The target is a four helix bundle protein from Flavobacteriaceae.

Target sequence: MFRLTSQFSRAADSIAANISEGSASTDANFNRYLKMAWDSSHECVTWNTKAYLRAYISKEEFESNRAMLTEIGKMISALRRKLNLKK

Starting minibinder: MSEAEKALIEELQSRIESYVEVYESKVPKEQVEGFKSNAEEFLRLVAEILSDDEIDEELIEKFIDAFGKLITSMYKVMAAAADKEKKKKKKKK

A model of the two together, with the target as the first chain:
């Protein structure tokens, strides 16, 4: 979780700086961020599984976390698909 | 938005409520309410982006912030639940 949070924070900072400097198009920056968001959600899936296997969380909590992450992933995919259709 | 995209939005809304139901008796209210608020904002922004023909820099910044807050909220809720369960096991001993 600490590594995942750090990667997310650095990605957000990089995208904001690129937008401010005009170094890449808005769509290109958003596409880069959506890929990083996708990768971040998969890291969360891994963490969720480890927490369950180590008995840190219940089966009910594990299944709820997994289902929520699945829906987040579907949203990220839909956004990436929308960007691809624009070009 | 397409019908498929509308269905995805409805599914996420339903998932947010189910997530809250699982955790509302297990962790501090503030943590659950924080999650719900952040998740609803994420949902609203996703719906706006999917509906809009133009995606500007302001909208991207809002999405970045909302996604980060949502993920952080989920970690906080899960960590609080894990800590409470650990205390219950110690107490039973």
């Amino acid at each position: 979780m600490f590594r995942l949070t750090s990667q997310f924070s650095r990605a957000a900072d990089s995208i904001a700086a690129n937008i401010s400097e005009g170094s890449a198009s808005t769509d290109a920056n958003f596409n880069r961020y959506l890929k990083m968001a996708w990768d971040s959600s998969h890291e969360c899936v891994t963490w969720n599984t480890k927490a369950y296997l180590r008995a840190y969380i219940s089966k009910e909590e594990f299944e709820s976390n997994r289902a929520m992450l699945t829906e987040i992933g579907k949203m990220i995919s839909a956004l990436r698909r929308k960007l691809n259709l624009k070009k | 938005m397409s019908e498929a995209e509308k269905a995805l939005i409805e599914e996420l809304q339903s998932r947010i409520e189910s997530y809250v139901e699982v955790y509302e008796s297990k962790v501090p209210k503030e943590q659950v309410e924080g999650f719900k608020s952040n998740a609803e904002e994420f949902l609203r922004l996703v719906a706006e982006i999917l509906s809009d023909d133009e995606i500007d820099e302001e909208l991207i910044e809002k999405f970045i912030d909302a996604f980060g807050k949502l993920i952080t909220s989920m970690y906080k809720v899960m960590a609080a639940a894990a800590d409470k369960e650990k205390k219950k096991k110690k107490k039973k001993k």

All structures and outcomes here are computed rather than measured, so every statement about binding is a prediction from a scored model of the interface.

Trial 1 makes two binder mutations, R15Q and Y75E. R15 lies against target A67, M68 and E71, and Y75 against target W47. The score is essentially unchanged, so the starting design remains the baseline. Q15 keeps the arginine's neighbors, while E75 moves to target F2 and hydrogen bonds to target T5. The positive charge at binder position 15 appears dispensable.

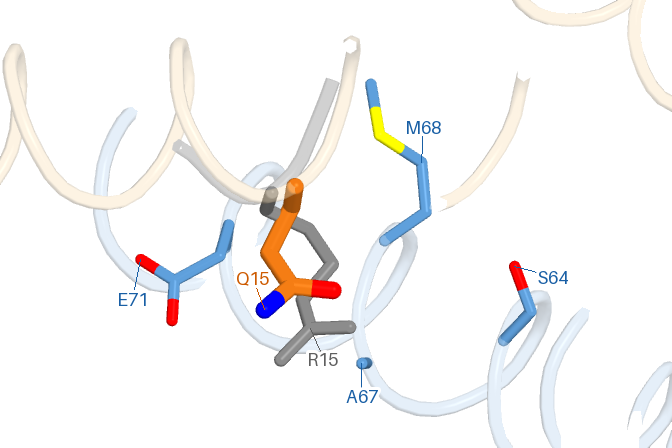
R15Q beside target A67, M68 and E71, with the old side chain gray, the new one orange and target residues blue. Only one of the repeated predictions is pictured each time, with dashes for its possible hydrogen bonds; the description keeps to bonds found in a majority of the models.

Trial 2 combines Y19S and I64M. Y19 rests on target N65 and M68, and I64 on target A12, I15 and Y33. The pair is computed to be neutral and is not kept. S19 hydrogen bonds to target S64, and M64 reaches target I15, I19 and Y33. These new contacts may offset the loss of the ring.

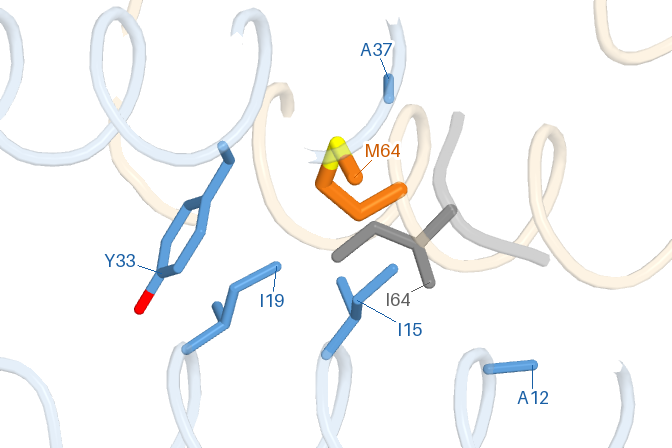
I64M with target A12, I15, I19 and Y33.

Trial 3 introduces E11I and F42R. E11 sits close to the like-charged target E71, while F42 touches target I72 and M75. Together they are predicted to impair binding severely and are dropped. The variant cannot be placed reliably on the target, so its contacts are unknown. Forcing a charge against hydrophobic side chains is a plausible cause, though F42R is not tested alone.

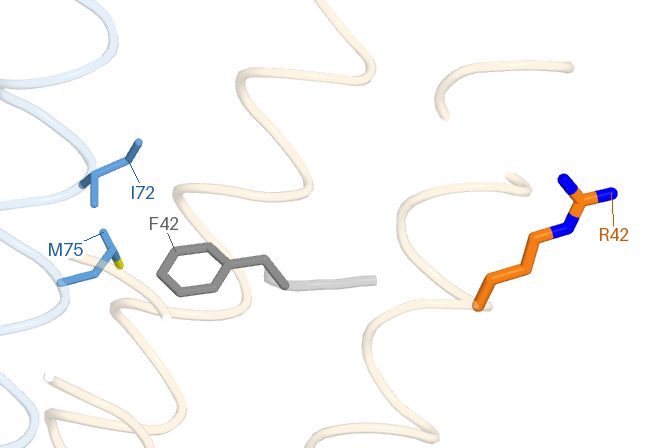
F42R overlaid on the earlier design's pose, with target I72 and M75.

Trial 4 tests L8S and L50F. L8 contacts target K74 and M75; L50 contacts target A78, L79 and K82. By the score this is a tie, and the baseline stays. S8 only grazes target M75, while F50 keeps target A78 and L79 and its backbone hydrogen bond to target K82. This end of the interface seems tolerant of changes in size.

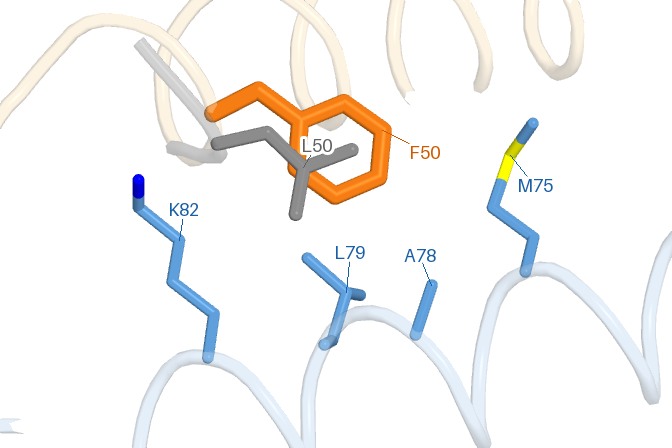
L50F with target A78, L79 and K82.

Trial 5 places two glutamates in the binder's third helix, I64E and G68E. I64 touches target A12, I15 and Y33, and G68 just brushes target F8. The variant is superior by the score and becomes the baseline. E64 lies against target Y33 and hydrogen bonds to it through the binder backbone, while E68 has only a faint contact with target A12. The new bond may help, as may replacing glycine with a better helix former, but the two effects cannot be separated.

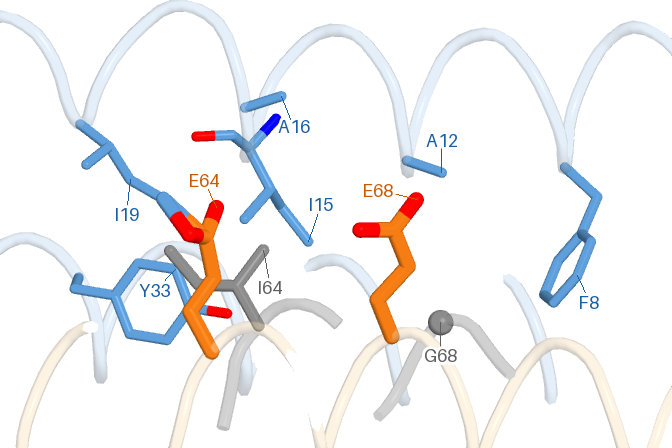
I64E and G68E with target F8, A12, I15 and Y33.

Trial 6 pairs E11D with I60M. In the new baseline, E11 forms a salt bridge with target K74, and I60 touches target T26 and F30. Predicted binding hardly moves, and neither mutation is kept. The shorter D11 loses the bridge and stays near target E71; M60 holds target F30 and trades target T26 for N29. The bridge apparently matters little.

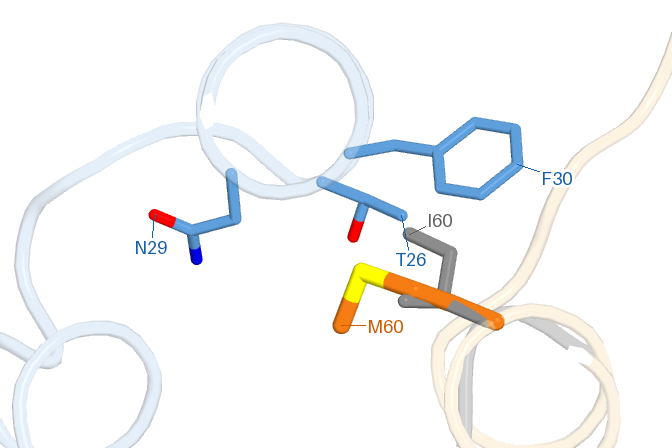
I60M with target T26, N29 and F30.

Trial 7 makes R15L and Y19L. R15 spans target A67, M68 and E71, and Y19 covers target N65 and M68. This is computed to be unfavorable and is set aside. L15 keeps the same partners, but L19 retains only target M68. Unlike tyrosine or the serine tried earlier, leucine offers no hydroxyl to the polar surface around target S64 and N65, which may explain part of the loss.

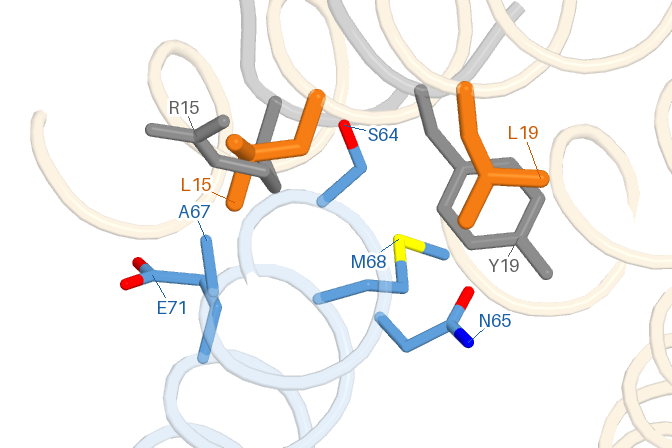
R15L and Y19L with target S64, N65, A67, M68 and E71.

Trial 8 brings in F35I and E64L. F35 touches target M68, and E64 contacts and hydrogen bonds to target Y33. The design is inferior by the score and is discarded. I35 makes no consistent contact with the target, and L64 stays on target Y33 without the hydrogen bond. Either loss could be responsible.

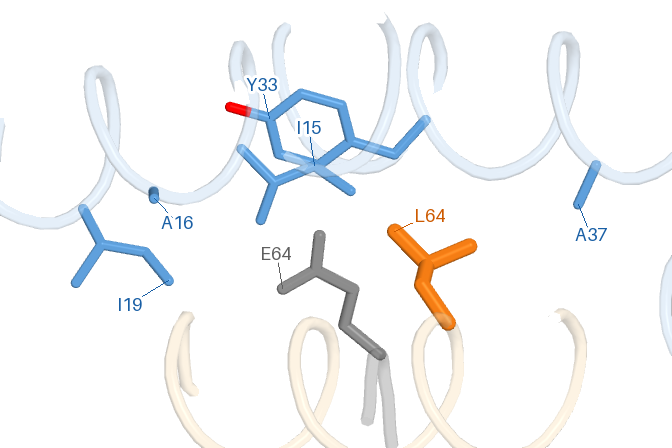
E64L with target I15, I19 and Y33.

Trial 9 joins K26R to L70S. K26, in a binder loop, forms salt bridges with target E60 and E61, while L70 rests on target I72. The computed effect is strongly unfavorable, and the baseline holds. R26 preserves the bridges, but S70 falls out of steady contact, and binder L12 and I16 lose target M68. The likelier cause is a gap in the hydrophobic center left by the small, polar serine.

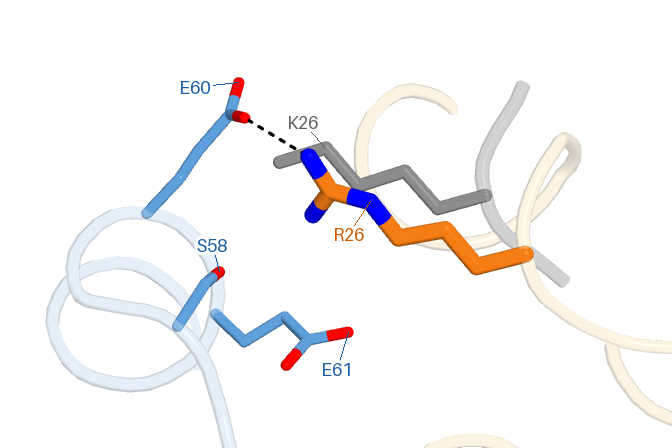
K26R with target S58, E60 and E61.

Trial 10 enlarges two alanines with A39R and A82L. A39 lightly touches target M68, and A82 sits against target Y56. The mutations are predicted to impair binding and are not adopted. R39 finds no lasting partner, while L82 keeps target Y56 and adds target M1. Binder L12 and V46 lose target M68 and L79 respectively, suggesting that the added bulk disturbs the fit elsewhere.

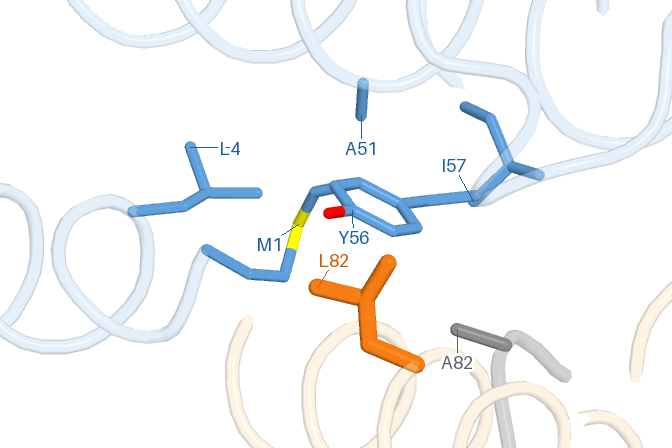
A82L with target M1, Y56 and I57.

Trial 11 tests F63V and A82R. F63 nestles among target F30, Y33, L34 and L79, and A82 adjoins target Y56. The variant is far inferior by the score and is dropped. V63 only skims target F30 and L79, whereas R82 still meets target Y56. Valine probably leaves the aromatic pocket underfilled, although both larger residues tried at binder position 82 come with losses, so A82R may contribute.

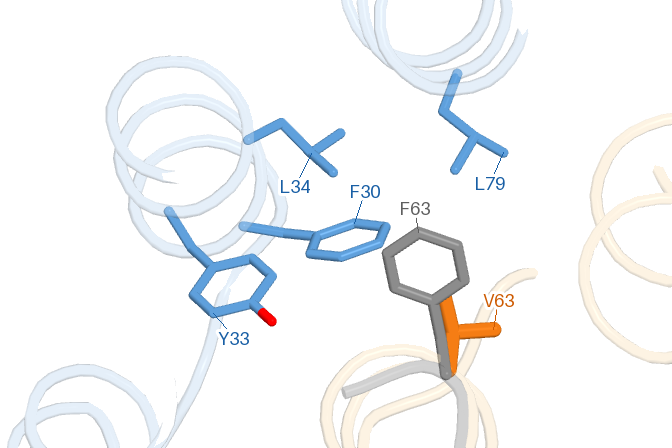
F63V with target F30, Y33, L34 and L79.

Trial 12 makes R15Y and V22K. R15 contacts target A67, M68 and E71, and V22 contacts target E60, E61 and S64. The computed result is unfavorable, leaving the baseline in place. Y15 loses target M68, and K22 loses target E61 without forming a salt bridge. Binder K26 also loses its bridge to target E60, so a second lysine may crowd this acidic patch.

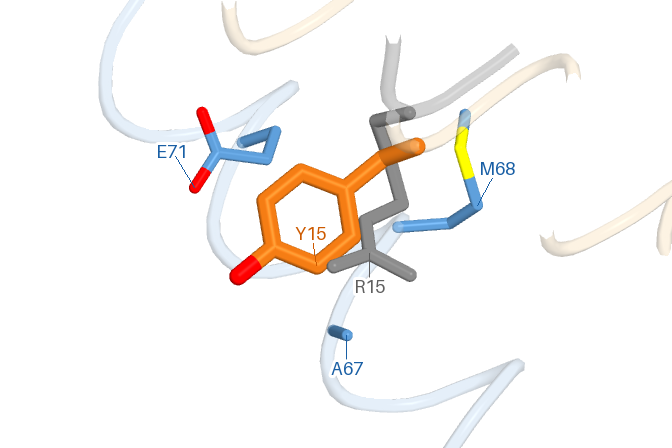
R15Y with target A67, M68 and E71.

Trial 13 combines R15F, at that same site over target A67, M68 and E71, with V46A, whose valine touches target M75 and L79. The score stays level, and the pair is not kept. F15 gives up target M68, and A46 retains only target M75. Since phenylalanine loses the same contact as tyrosine did, that contact alone is unlikely to explain trial 12.

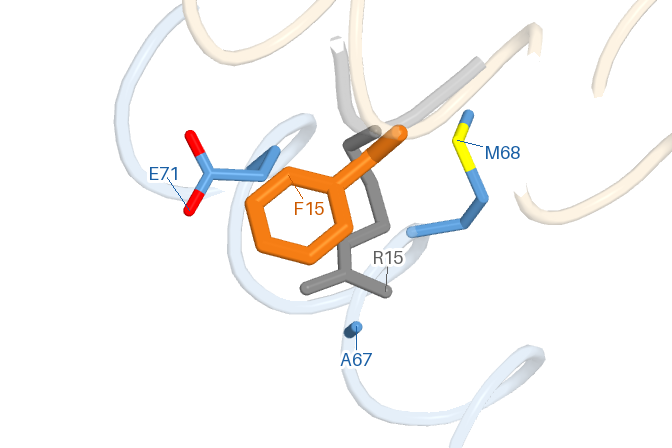
R15F with target A67, M68 and E71.

Trial 14 introduces I71M and E85Y. I71 touches target F8 and C44, while E85 makes only glancing contact with target Y56. The pair is predicted to improve binding and is carried forward as the baseline. M71 keeps target C44, and Y85 spreads over target Y56, I57 and S58. Binder Y75 also gains target C44, and binder M78 gains target N48. A ring covering the target loop is an appealing explanation, but methionine may also help the third helix settle.

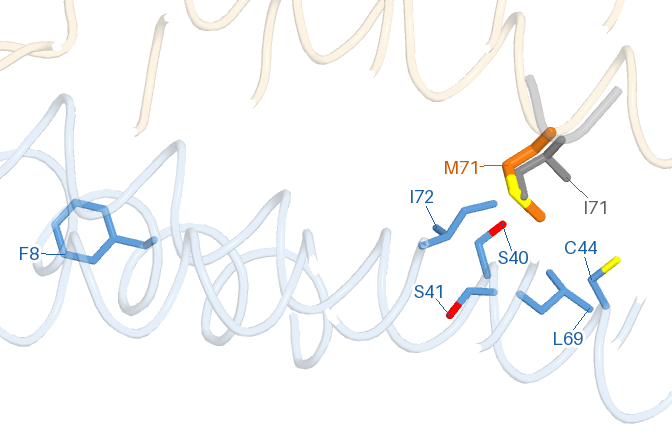
I71M with target F8, S40, C44 and I72.

Trial 15 tries R15E and Y23R. R15 still lies along target A67, M68 and E71; Y23 touches target E61 and hydrogen bonds to target N65. No real change in binding is predicted, so the baseline stands. E15 keeps the same neighbors despite its reversed charge. R23 hydrogen bonds to target S64, N65 and the backbone of E61, which may substitute for the tyrosine's interactions.

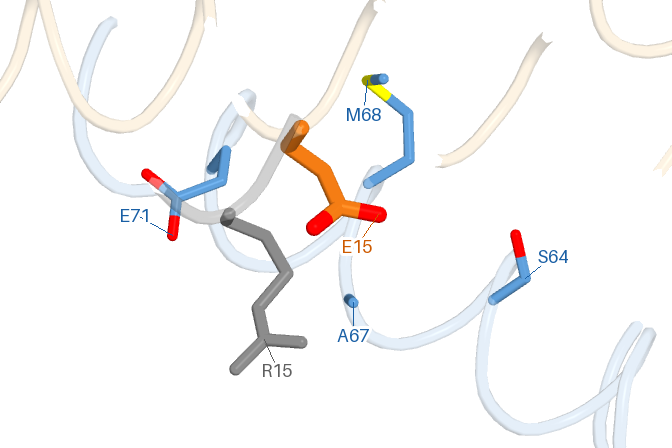
R15E with target S64, A67, M68 and E71.

Trial 16 makes I16V and I49S. I16 contacts target M68, and I49 contacts target F30 and L79. The variant is inferior by the score and is not kept. V16 still reaches target M68, but S49 leaves target F30 and only brushes target L79 and K82. Lost hydrophobic cover beside the pocket that holds binder F63 is the probable reason.

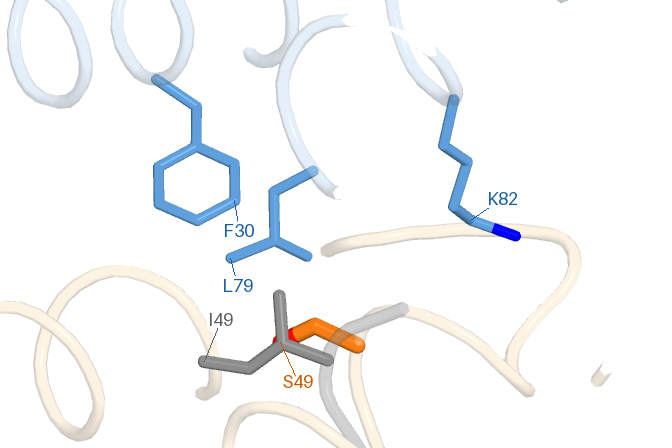
I49S with target F30, L79 and K82.

Trial 17 tests L8D and L12T. L8 rests on target K74 and M75, and L12 on target M68 and M75. The effect is computed to be neutral, and the baseline is retained. D8 makes only faint contacts, T12 hydrogen bonds to target E71, and binder L43 picks up target M75. These replacements may compensate for the missing leucines.

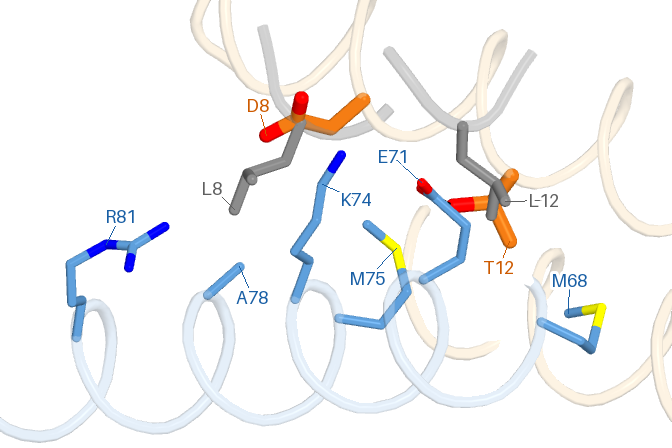
L12T and L8D with target M68, E71, K74 and M75.

Trial 18 pairs K26R with Y75F. K26 now bridges to target E60 and touches target E61, while Y75 lies against target C44 and hydrogen bonds to its backbone. This combination is predicted to impair binding and is dropped. R26 bridges to both glutamates and hydrogen bonds to target S58. F75, lacking the hydroxyl, loses the bond and shifts to target W47, and binder M78 loses target N48. The hydroxyl may help position the helix in this baseline, but both variants containing K26R fare poorly, so arginine cannot be cleared.

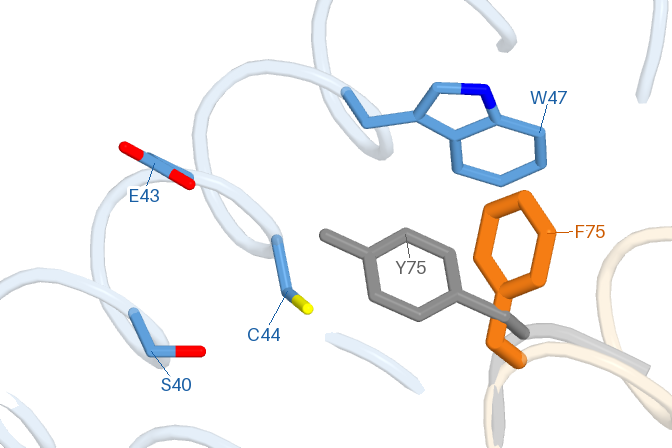
Y75F with target S40, C44 and W47.

The best design is that of trial 14, carrying I64E, G68E, I71M and E85Y. It is far superior to the start by the score, and its interface is modeled with confidence.

Final sequence: MSEAEKALIEELQSRIESYVEVYESKVPKEQVEGFKSNAEEFLRLVAEILSDDEIDEELIEKFEDAFEKLMTSMYKVMAAAADKYKKKKKKKK

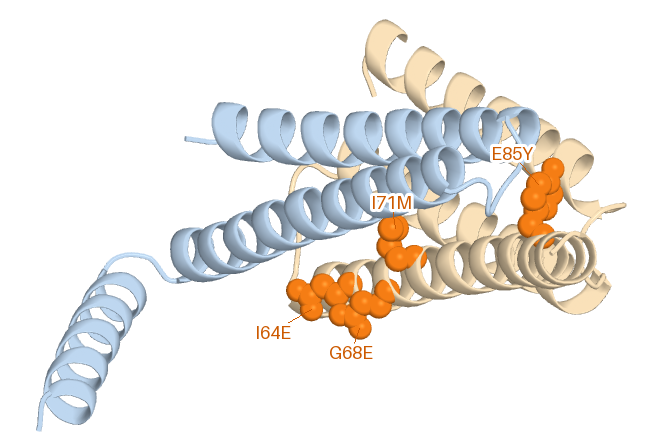
The final complex, with the target pale blue, the binder pale orange and side chains that differ from the start as orange spheres.

The predictions favor a well-filled hydrophobic center, with the caution that every trial changes two residues. Binder F63 and I49 cover target F30 and L79, binder L70 meets target I72, and binder F42 meets target M75. Large nonpolar side chains seem to suit these positions, and the steepest predicted losses accompany arginine at 42, serine at 70 and valine at 63. Binder F35, against target M68, also looks worth keeping.

Around that center, the models favor glutamates at binder positions 64 and 68, methionine at 71, a tyrosine at 75 bonded to the backbone of target C44, and a tyrosine at 85 over the target Y56 loop. Binder position 23 appears suited to a hydrogen bond donor for target N65, and the lysine at 26 serves the acidic patch at target E60. Binder positions 8, 12, 15, 46, 50 and 60 show room for variation. Extra bulk at binder positions 39 and 82, lysine at 22 and leucine at 19 all appear only in variants predicted to bind more weakly, and are best avoided.